Side-chain chemistry of a minibinder against RuvC

A binder for this site has to cover a largely nonpolar stretch of helix and loop while also accommodating the charged and polar groups around it. Burying hydrocarbon is generally favorable, but burying a charge without a partner is costly. The target is the crossover junction endodeoxyribonuclease RuvC from Candidatus Vogelbacteria, and the binder is a helical protein of 84 residues.

Target sequence: MLILGIDPGYDRLGLAVIQKLPHQKETLLESCCITSAKQDEFSRRLATLGEPIVSILNRLPIDGIAIENLFVTKNQKTATRVAEVRGMILYLAGSKKIPVIEFTPPAIKLAVTGFGRADKKQVTAMAQKLLAIPPETKRLDDEFDAMVIALAGLAHASTWLK

Starting binder: DDDDEDEEEKFKKLRRKMKKLYRDLKKLLKKLSNEELREEVKELLEVLKNMIKHPGSPEGFHVHQYLYERIQDLAVNIKEKAKQ

Computed backbone of the complex, before any changes:
Amino acid sequence: MLILGIDPGYDRLGLAVIQKLPHQKETLLESCCITSAKQDEFSRRLATLGEPIVSILNRLPIDGIAIENLFVTKNQKTATRVAEVRGMILYLAGSKKIPVIEFTPPAIKLAVTGFGRADKKQVTAMAQKLLAIPPETKRLDDEFDAMVIALAGLAHASTWLK
Amino acid sequence: DDDDEDEEEKFKKLRRKMKKLYRDLKKLLKKLSNEELREEVKELLEVLKNMIKHPGSPEGFHVHQYLYERIQDLAVNIKEKAKQ
């Protein structure tokens, strides 16, 4: 089972692919943080963010895509652009008939720590243990957030992947 | 199908399993001398404590079941490492 977790953003987008085989520990196959150049026009920024997703979907037999919900209450201009990025992701998933699950931030925290109001330290510690990532490893927050989203997808796998 | 059982009974059964695992891990922690393994057990205990204190809604049952099983697997691995 391969799950692609996506932390959707306009300036930065996090990606993580997690594999779960029967009777085996979860493994991180790959992860990255994609940045788009602020000086590029939006259509080019979308292409920059989408290219690595297309590459993953063409190279790996992704069983499902887990994505974080849109936050509407923060910044309307940013929320519109993030919604467009999410629309691109949903199109790519639909074109390949890949199921998508969406999570709120509390649902993601619950999936990794057992507690929906867990702090960042608790989330990080448990995700590192589940994926066997050394605590001293440095990664961008967006990349790590994608890993946690993918783990949430895995925790719910029986409800959306068949 | 477990869905025909009382939802409350499924949660109670899982909570009993989590409490037992919590006690077993506390005993393991007392026996461990390796600091890295002790830290691993402490983190697992924290997750179990959170699940026990916050039983959640029906949506949370699958997550608690998943984490319970992962903590069991991680505990087995810790015990095996401690023998080496």

Every structure and every outcome for binding described here is a computational prediction, not an experimental measurement.

In the starting model, the binder's second helix lies along target T113, G114, F115, M126 and K129. Its third helix meets target L110 to V112, E26, K129, L130 and residues between L154 and T159. Each variant is made from the running best and compared with it, and replacements always refer to the binder.

Q: What does E40D, in the second helix, do to the starting design?

A: The modelled interaction gets stronger. Binder E40 only grazes target K129, whereas D40 rests against it and forms a salt bridge. Aspartate keeps the negative charge on a shorter, less flexible side chain, which may place it better for this lysine. Elsewhere, binder R70 no longer sits close to the like charge of target K20, and that may also help. E40D joins the running best.

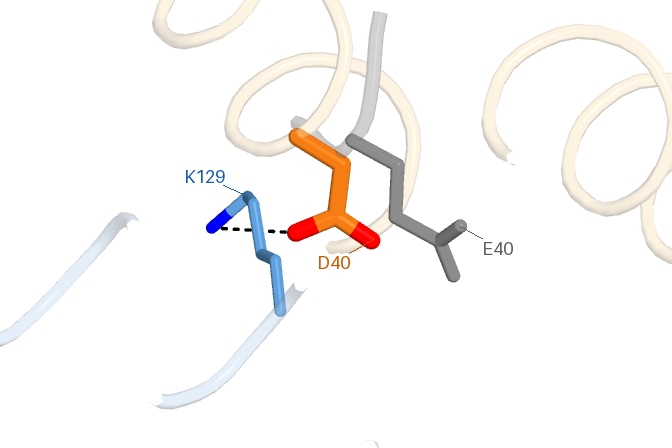
E40D beside target K129, with the old side chain in gray, the new one in orange and target residues in blue. Dashes in these pictures mark polar contacts in a single prediction; the text goes by what most predictions agree on, which may be fewer bonds.

Q: How does the design respond to R70E in the third helix?

A: Predicted affinity falls sharply. In the running best, binder R70 forms a salt bridge with target E26 and lies against target L130. The variant has no reliably placed complex, so its contacts cannot be read. A likely cause is that glutamate removes the attraction and would set one acid beside another. R70 stays.

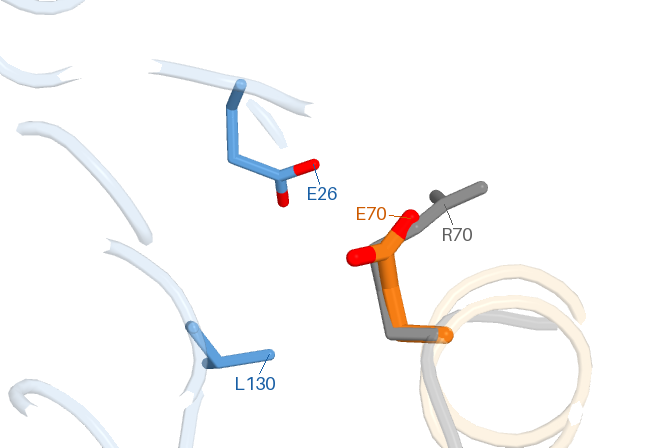
R70E with target E26 and L130, the variant superimposed on the earlier design's pose.

Q: What follows from V63W, also in the third helix?

A: The variant is a poorer predicted binder. Binder V63 nestles against target L110, A111 and H156. Tryptophan keeps A111 and reaches target F103, A152 and A155, but gives up L110 and H156, while binder R70 is again close to target K20. The large ring may disturb the seating of the helix, so reaching new nonpolar partners need not improve the fit. Valine is retained.

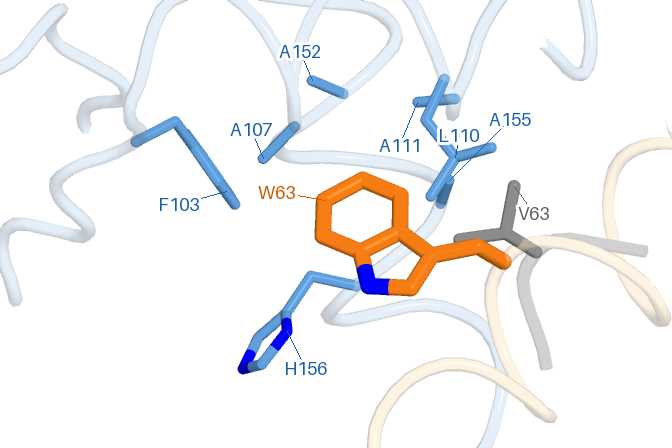
V63W among target F103, L110, A111, A152, A155 and H156.

Q: How does V47S, in the second helix, compare with the running best?

A: Predicted affinity is essentially unchanged. Binder V47 leans on target T113 and M126. Serine exchanges that packing for a hydrogen bond to the backbone of T113, and binder V63 loses touch with target L110. The polar gain may roughly offset the nonpolar losses. The replacement is not carried forward.

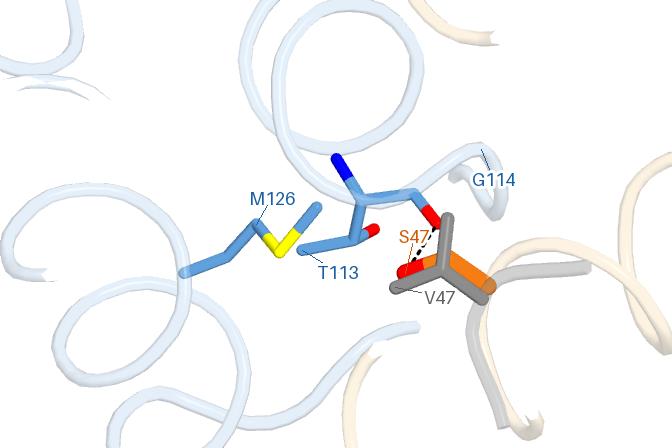
V47S near target T113, G114 and M126.

Q: What is the effect of R70Q?

A: It is predicted to weaken binding greatly. The model cannot settle on a binding arrangement. Glutamine can donate hydrogen bonds, but cannot reproduce the salt bridge from binder R70 to target E26. Because it is neutral, repulsion alone does not explain the losses at this position, and the missing positive charge becomes the likelier cause. The running best stands.

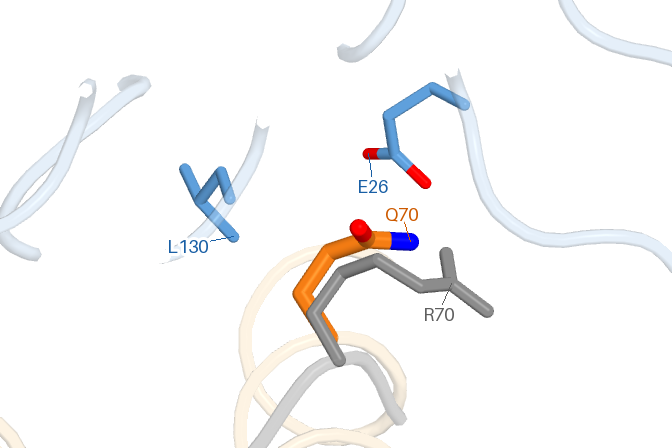
R70Q overlaid on the earlier design's pose, with target E26 and L130.

Q: What happens with L67R in the third helix?

A: The modelled interaction gets much weaker. Binder L67 sits against target A111, V112 and T113, and the arginine variant yields no dependable pose. None of those neighbors carries a charge, so a long, charged side chain would probably be crowded and stripped of water with little in return. Leucine remains.

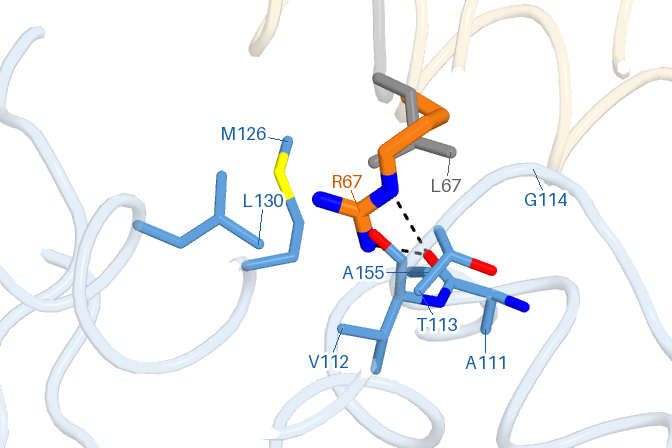
L67R with target A111, V112, T113 and surrounding residues.

Q: How does the pair V47F+R70K fare?

A: Predicted affinity stays about level. Binder F47 keeps target T113 and M126 and extends to F115 and Q122. Binder K70 preserves both the salt bridge to target E26 and the contact with L130, which supports the idea that positive charge matters here.

Other contacts shift as well. Binder H64 gains a hydrogen bond to the backbone of target G114, and binder I71 meets target M126. Binder D40, L44 and V63 lose their packing against target K129, M126 and L110, respectively. The effects of the two replacements cannot be separated, and neither is kept.

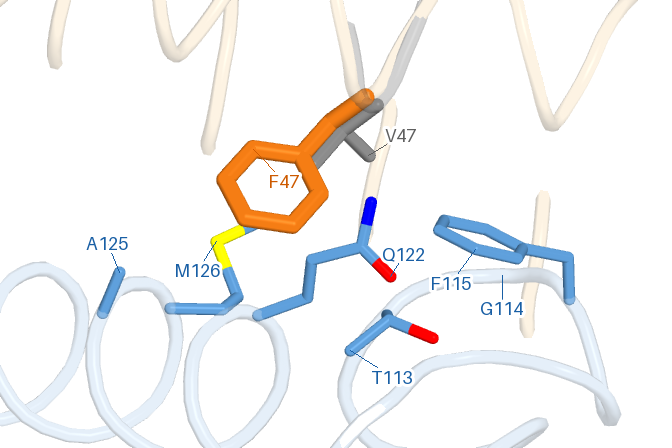
V47F, from the V47F+R70K variant, with target T113, F115, Q122 and M126.

Q: What comes of S33K+V47P?

A: The variant is about as good a predicted binder as the running best. Binder position 33 lies in a loop and has no lasting contact with the target as either serine or lysine. Binder P47 touches target T113 and M126, just as valine does. Proline often disrupts helices, so its tolerance in this model deserves caution. Neither replacement is adopted.

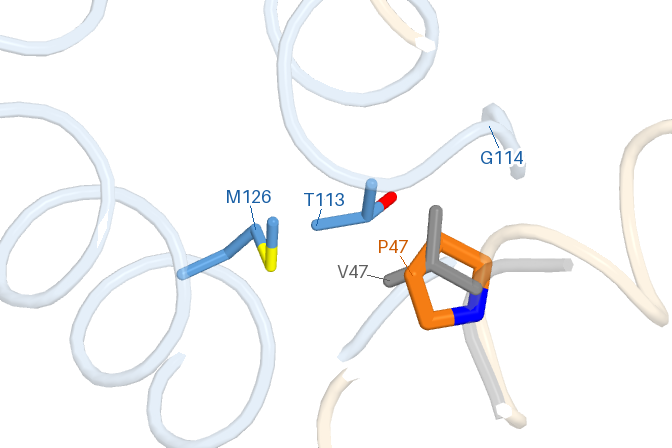
V47P, from the S33K+V47P variant, with target T113, G114 and M126.

Q: What does D40S+R70E do?

A: Predicted affinity decreases. The binder takes up a different pose, in which neither S40 nor E70 keeps a steady hold on the target. The salt bridges from binder D40 to target K129 and from binder R70 to target E26 are both gone. The drop is smaller than with R70E alone, but the changed pose makes it unsafe to conclude that serine repairs the original interface. D40 and R70 are retained.

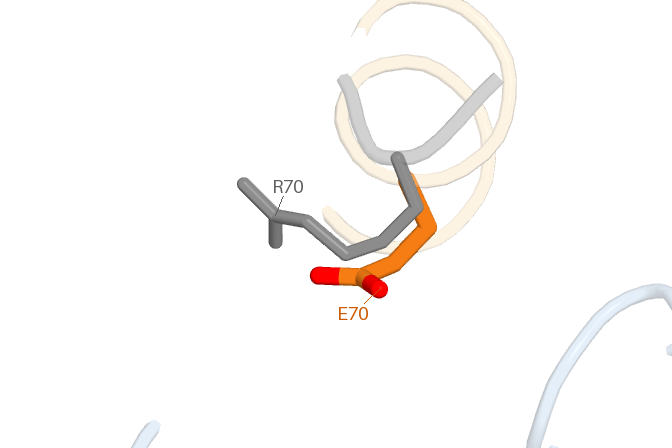
R70E, from the D40S+R70E variant, with the old binder laid onto the new pose and no target residue near enough to draw.

Q: Where does R70S leave the design?

A: It is a far poorer predicted binder. No trustworthy pose emerges. Serine has neither the charge to pair with target E26 nor, presumably, the length to cover target L130. Among the replacements at binder position 70, only lysine has preserved the pairing, so a long, basic side chain seems to be required. Arginine stays in place.

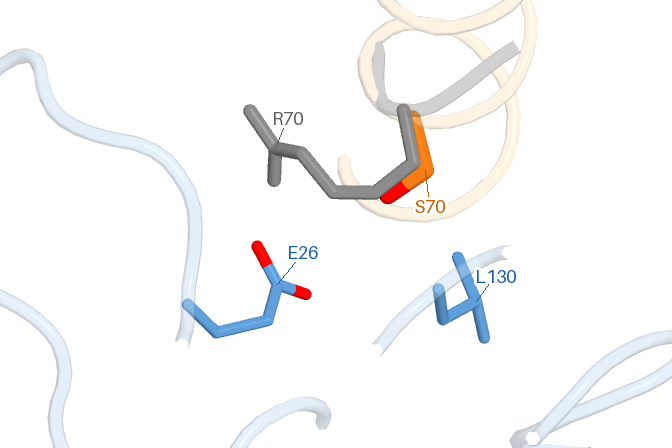
R70S beside target E26 and L130, with the variant placed on the earlier design's pose.

Q: How does L67F affect the complex?

A: Predicted affinity falls steeply. As with arginine at this position, the model finds no convincing placement for the binder. Phenylalanine is nonpolar, so unwanted charge cannot account for both results. Both replacements are larger than leucine, which suggests that the space against target A111, V112 and T113 is restrictive in size and shape. L67 is kept.

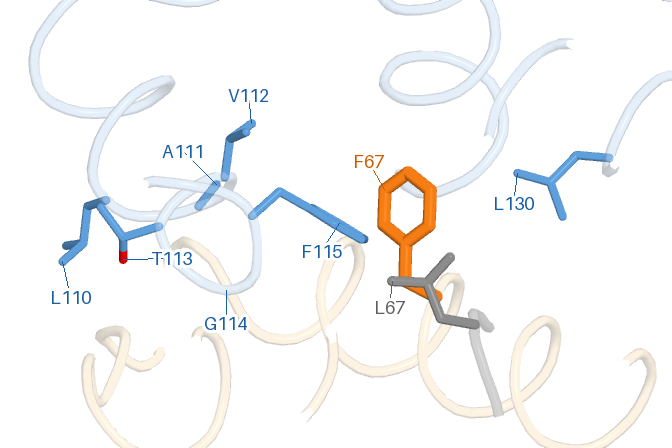
L67F with target A111, V112, T113 and their neighbors.

Q: What is the result of E43L in the second helix?

A: Predicted affinity increases. Binder E43 forms a salt bridge with target K129, whereas leucine lies against target A125 and M126. Binder N50 also gains a hydrogen bond to the backbone of target T113. With binder D40 available to pair with K129, another acid may be worth less than nonpolar cover for the neighboring alanine and methionine. The running best now carries E40D+E43L.

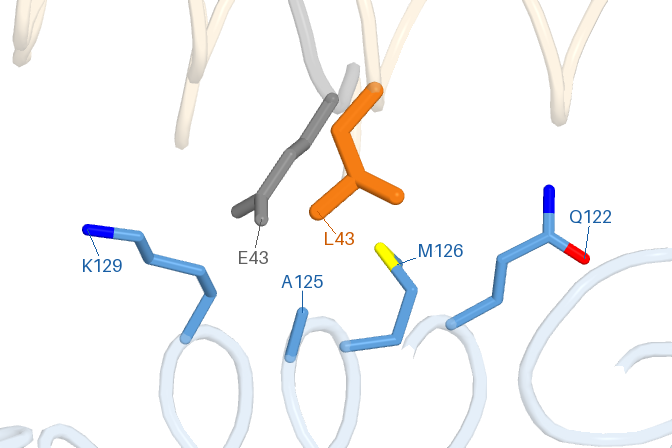
E43L near target Q122, A125, M126 and K129.

Q: What does Y66E, in the third helix, bring?

A: The modelled interaction gets weaker. Binder Y66 does two jobs, hydrogen bonding to target E26 and covering target L154 and A155. Glutamate merely brushes A155 and brings a negative charge into the neighborhood of E26. Binder H62 and L67 also lose contact with target T159 and A111, respectively, although binder M51 gains target G114. Losing both the ring and its hydroxyl plausibly explains the decline. Tyrosine stays.

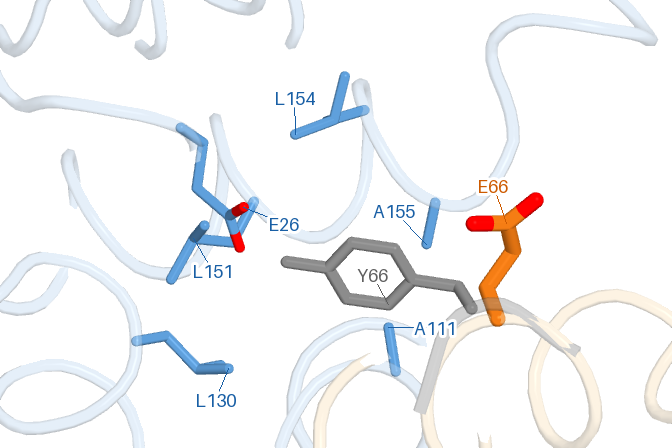
Y66E with target E26, L154, A155 and nearby residues.

Q: How does H54N, in the loop after the second helix, compare?

A: Predicted affinity shows no real change. Binder H54 touches target F115 in the starting model, but in this comparison neither histidine nor asparagine makes a persistent contact. The position appears peripheral, and the replacement is not taken up.

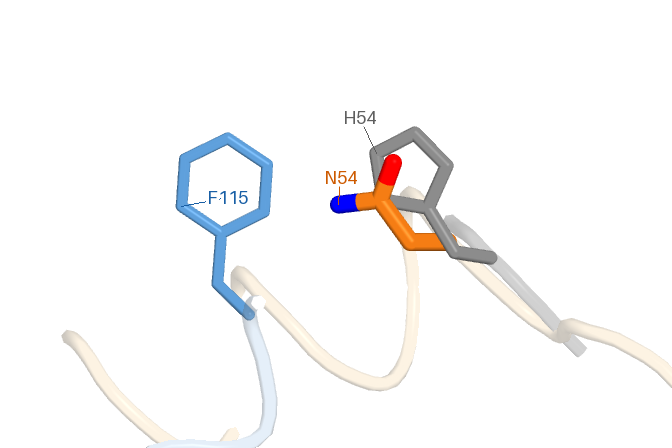
H54N near target F115.

Q: What is the effect of G60Y in the third helix?

A: It is predicted to strengthen binding. Binder G60 has no side chain and no regular contact with the target, while tyrosine reaches target L110. An aromatic ring suits the hydrocarbon surface of leucine, and replacing glycine may also steady the helix. G60Y is added to the running best.

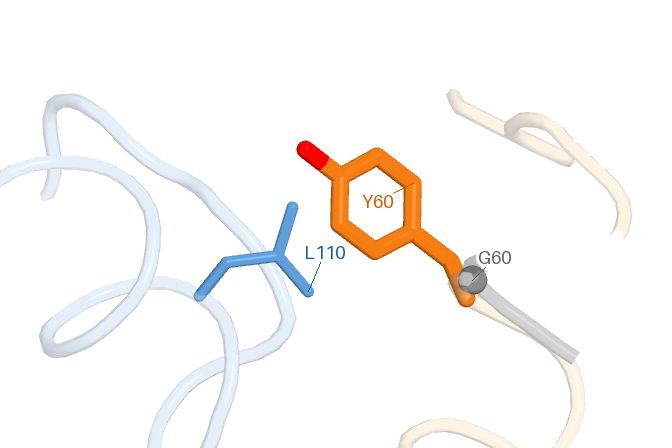
G60Y beside target L110.

Q: How does the design fare with H62V+H64F, both in the third helix?

A: Predicted affinity rises. Binder V62 keeps the contact with target T159 but gives up the histidine's hydrogen bond to target S158. Binder H64 has no consistent partner, whereas F64 joins Y60 against target L110. Binder L67 gains target T113 and loses A111, and a contact between binder H54 and target F115 disappears. Further cover for L110 is a plausible source of the gain, but neither replacement is tried alone, so the credit belongs to the pair. Both are carried forward.

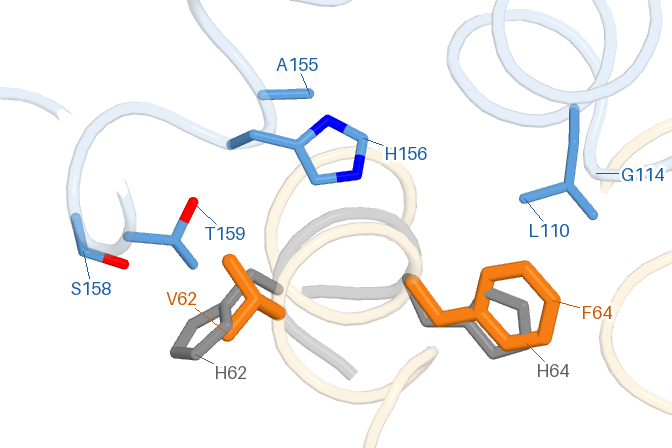
H62V+H64F with target L110, S158, T159 and neighboring residues.

The best design overall combines E40D+E43L+G60Y+H62V+H64F. It is a far better predicted binder than the start, and its interface is modelled with confidence.

Final binder: DDDDEDEEEKFKKLRRKMKKLYRDLKKLLKKLSNEELREDVKLLLEVLKNMIKHPGSPEYFVVFQYLYERIQDLAVNIKEKAKQ

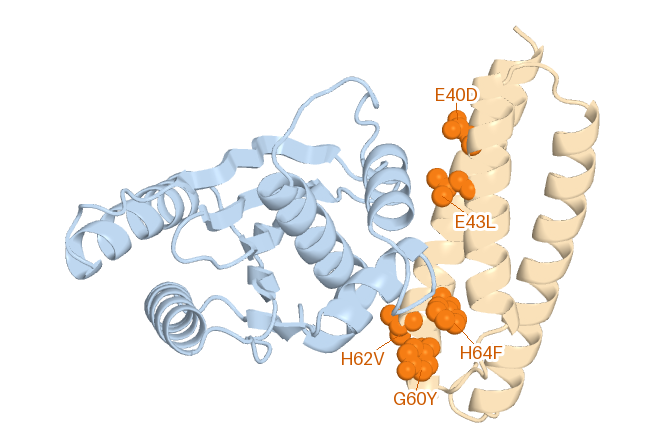
The whole final complex, with the target in pale blue, the binder in pale orange and side chains that differ from the start as orange spheres.

For this target, the predictions favor a nonpolar center with a complementary charge on either side. The third helix holds the most sensitive positions. Binder position 70 needs a long, basic side chain for target E26 and L130, with arginine the best supported and lysine tolerated in a paired variant. Position 67 favors leucine against target V112 and T113, position 63 a compact valine against A111 and H156, and position 66 a tyrosine that bonds to E26 while covering L154 and A155. Target L110 welcomes aromatic cover from binder Y60 and possibly F64, which is supported only together with V62.

On the second helix, the models favor aspartate at binder position 40 for target K129 and leucine at 43 for target A125 and M126. Position 47 appears permissive, and the replacements tried at loop positions 33 and 54 offer no evident gain. The changes to avoid are a neutral or acidic residue at 70, a bulkier residue at 63 or 67, and an acid in place of the tyrosine at 66.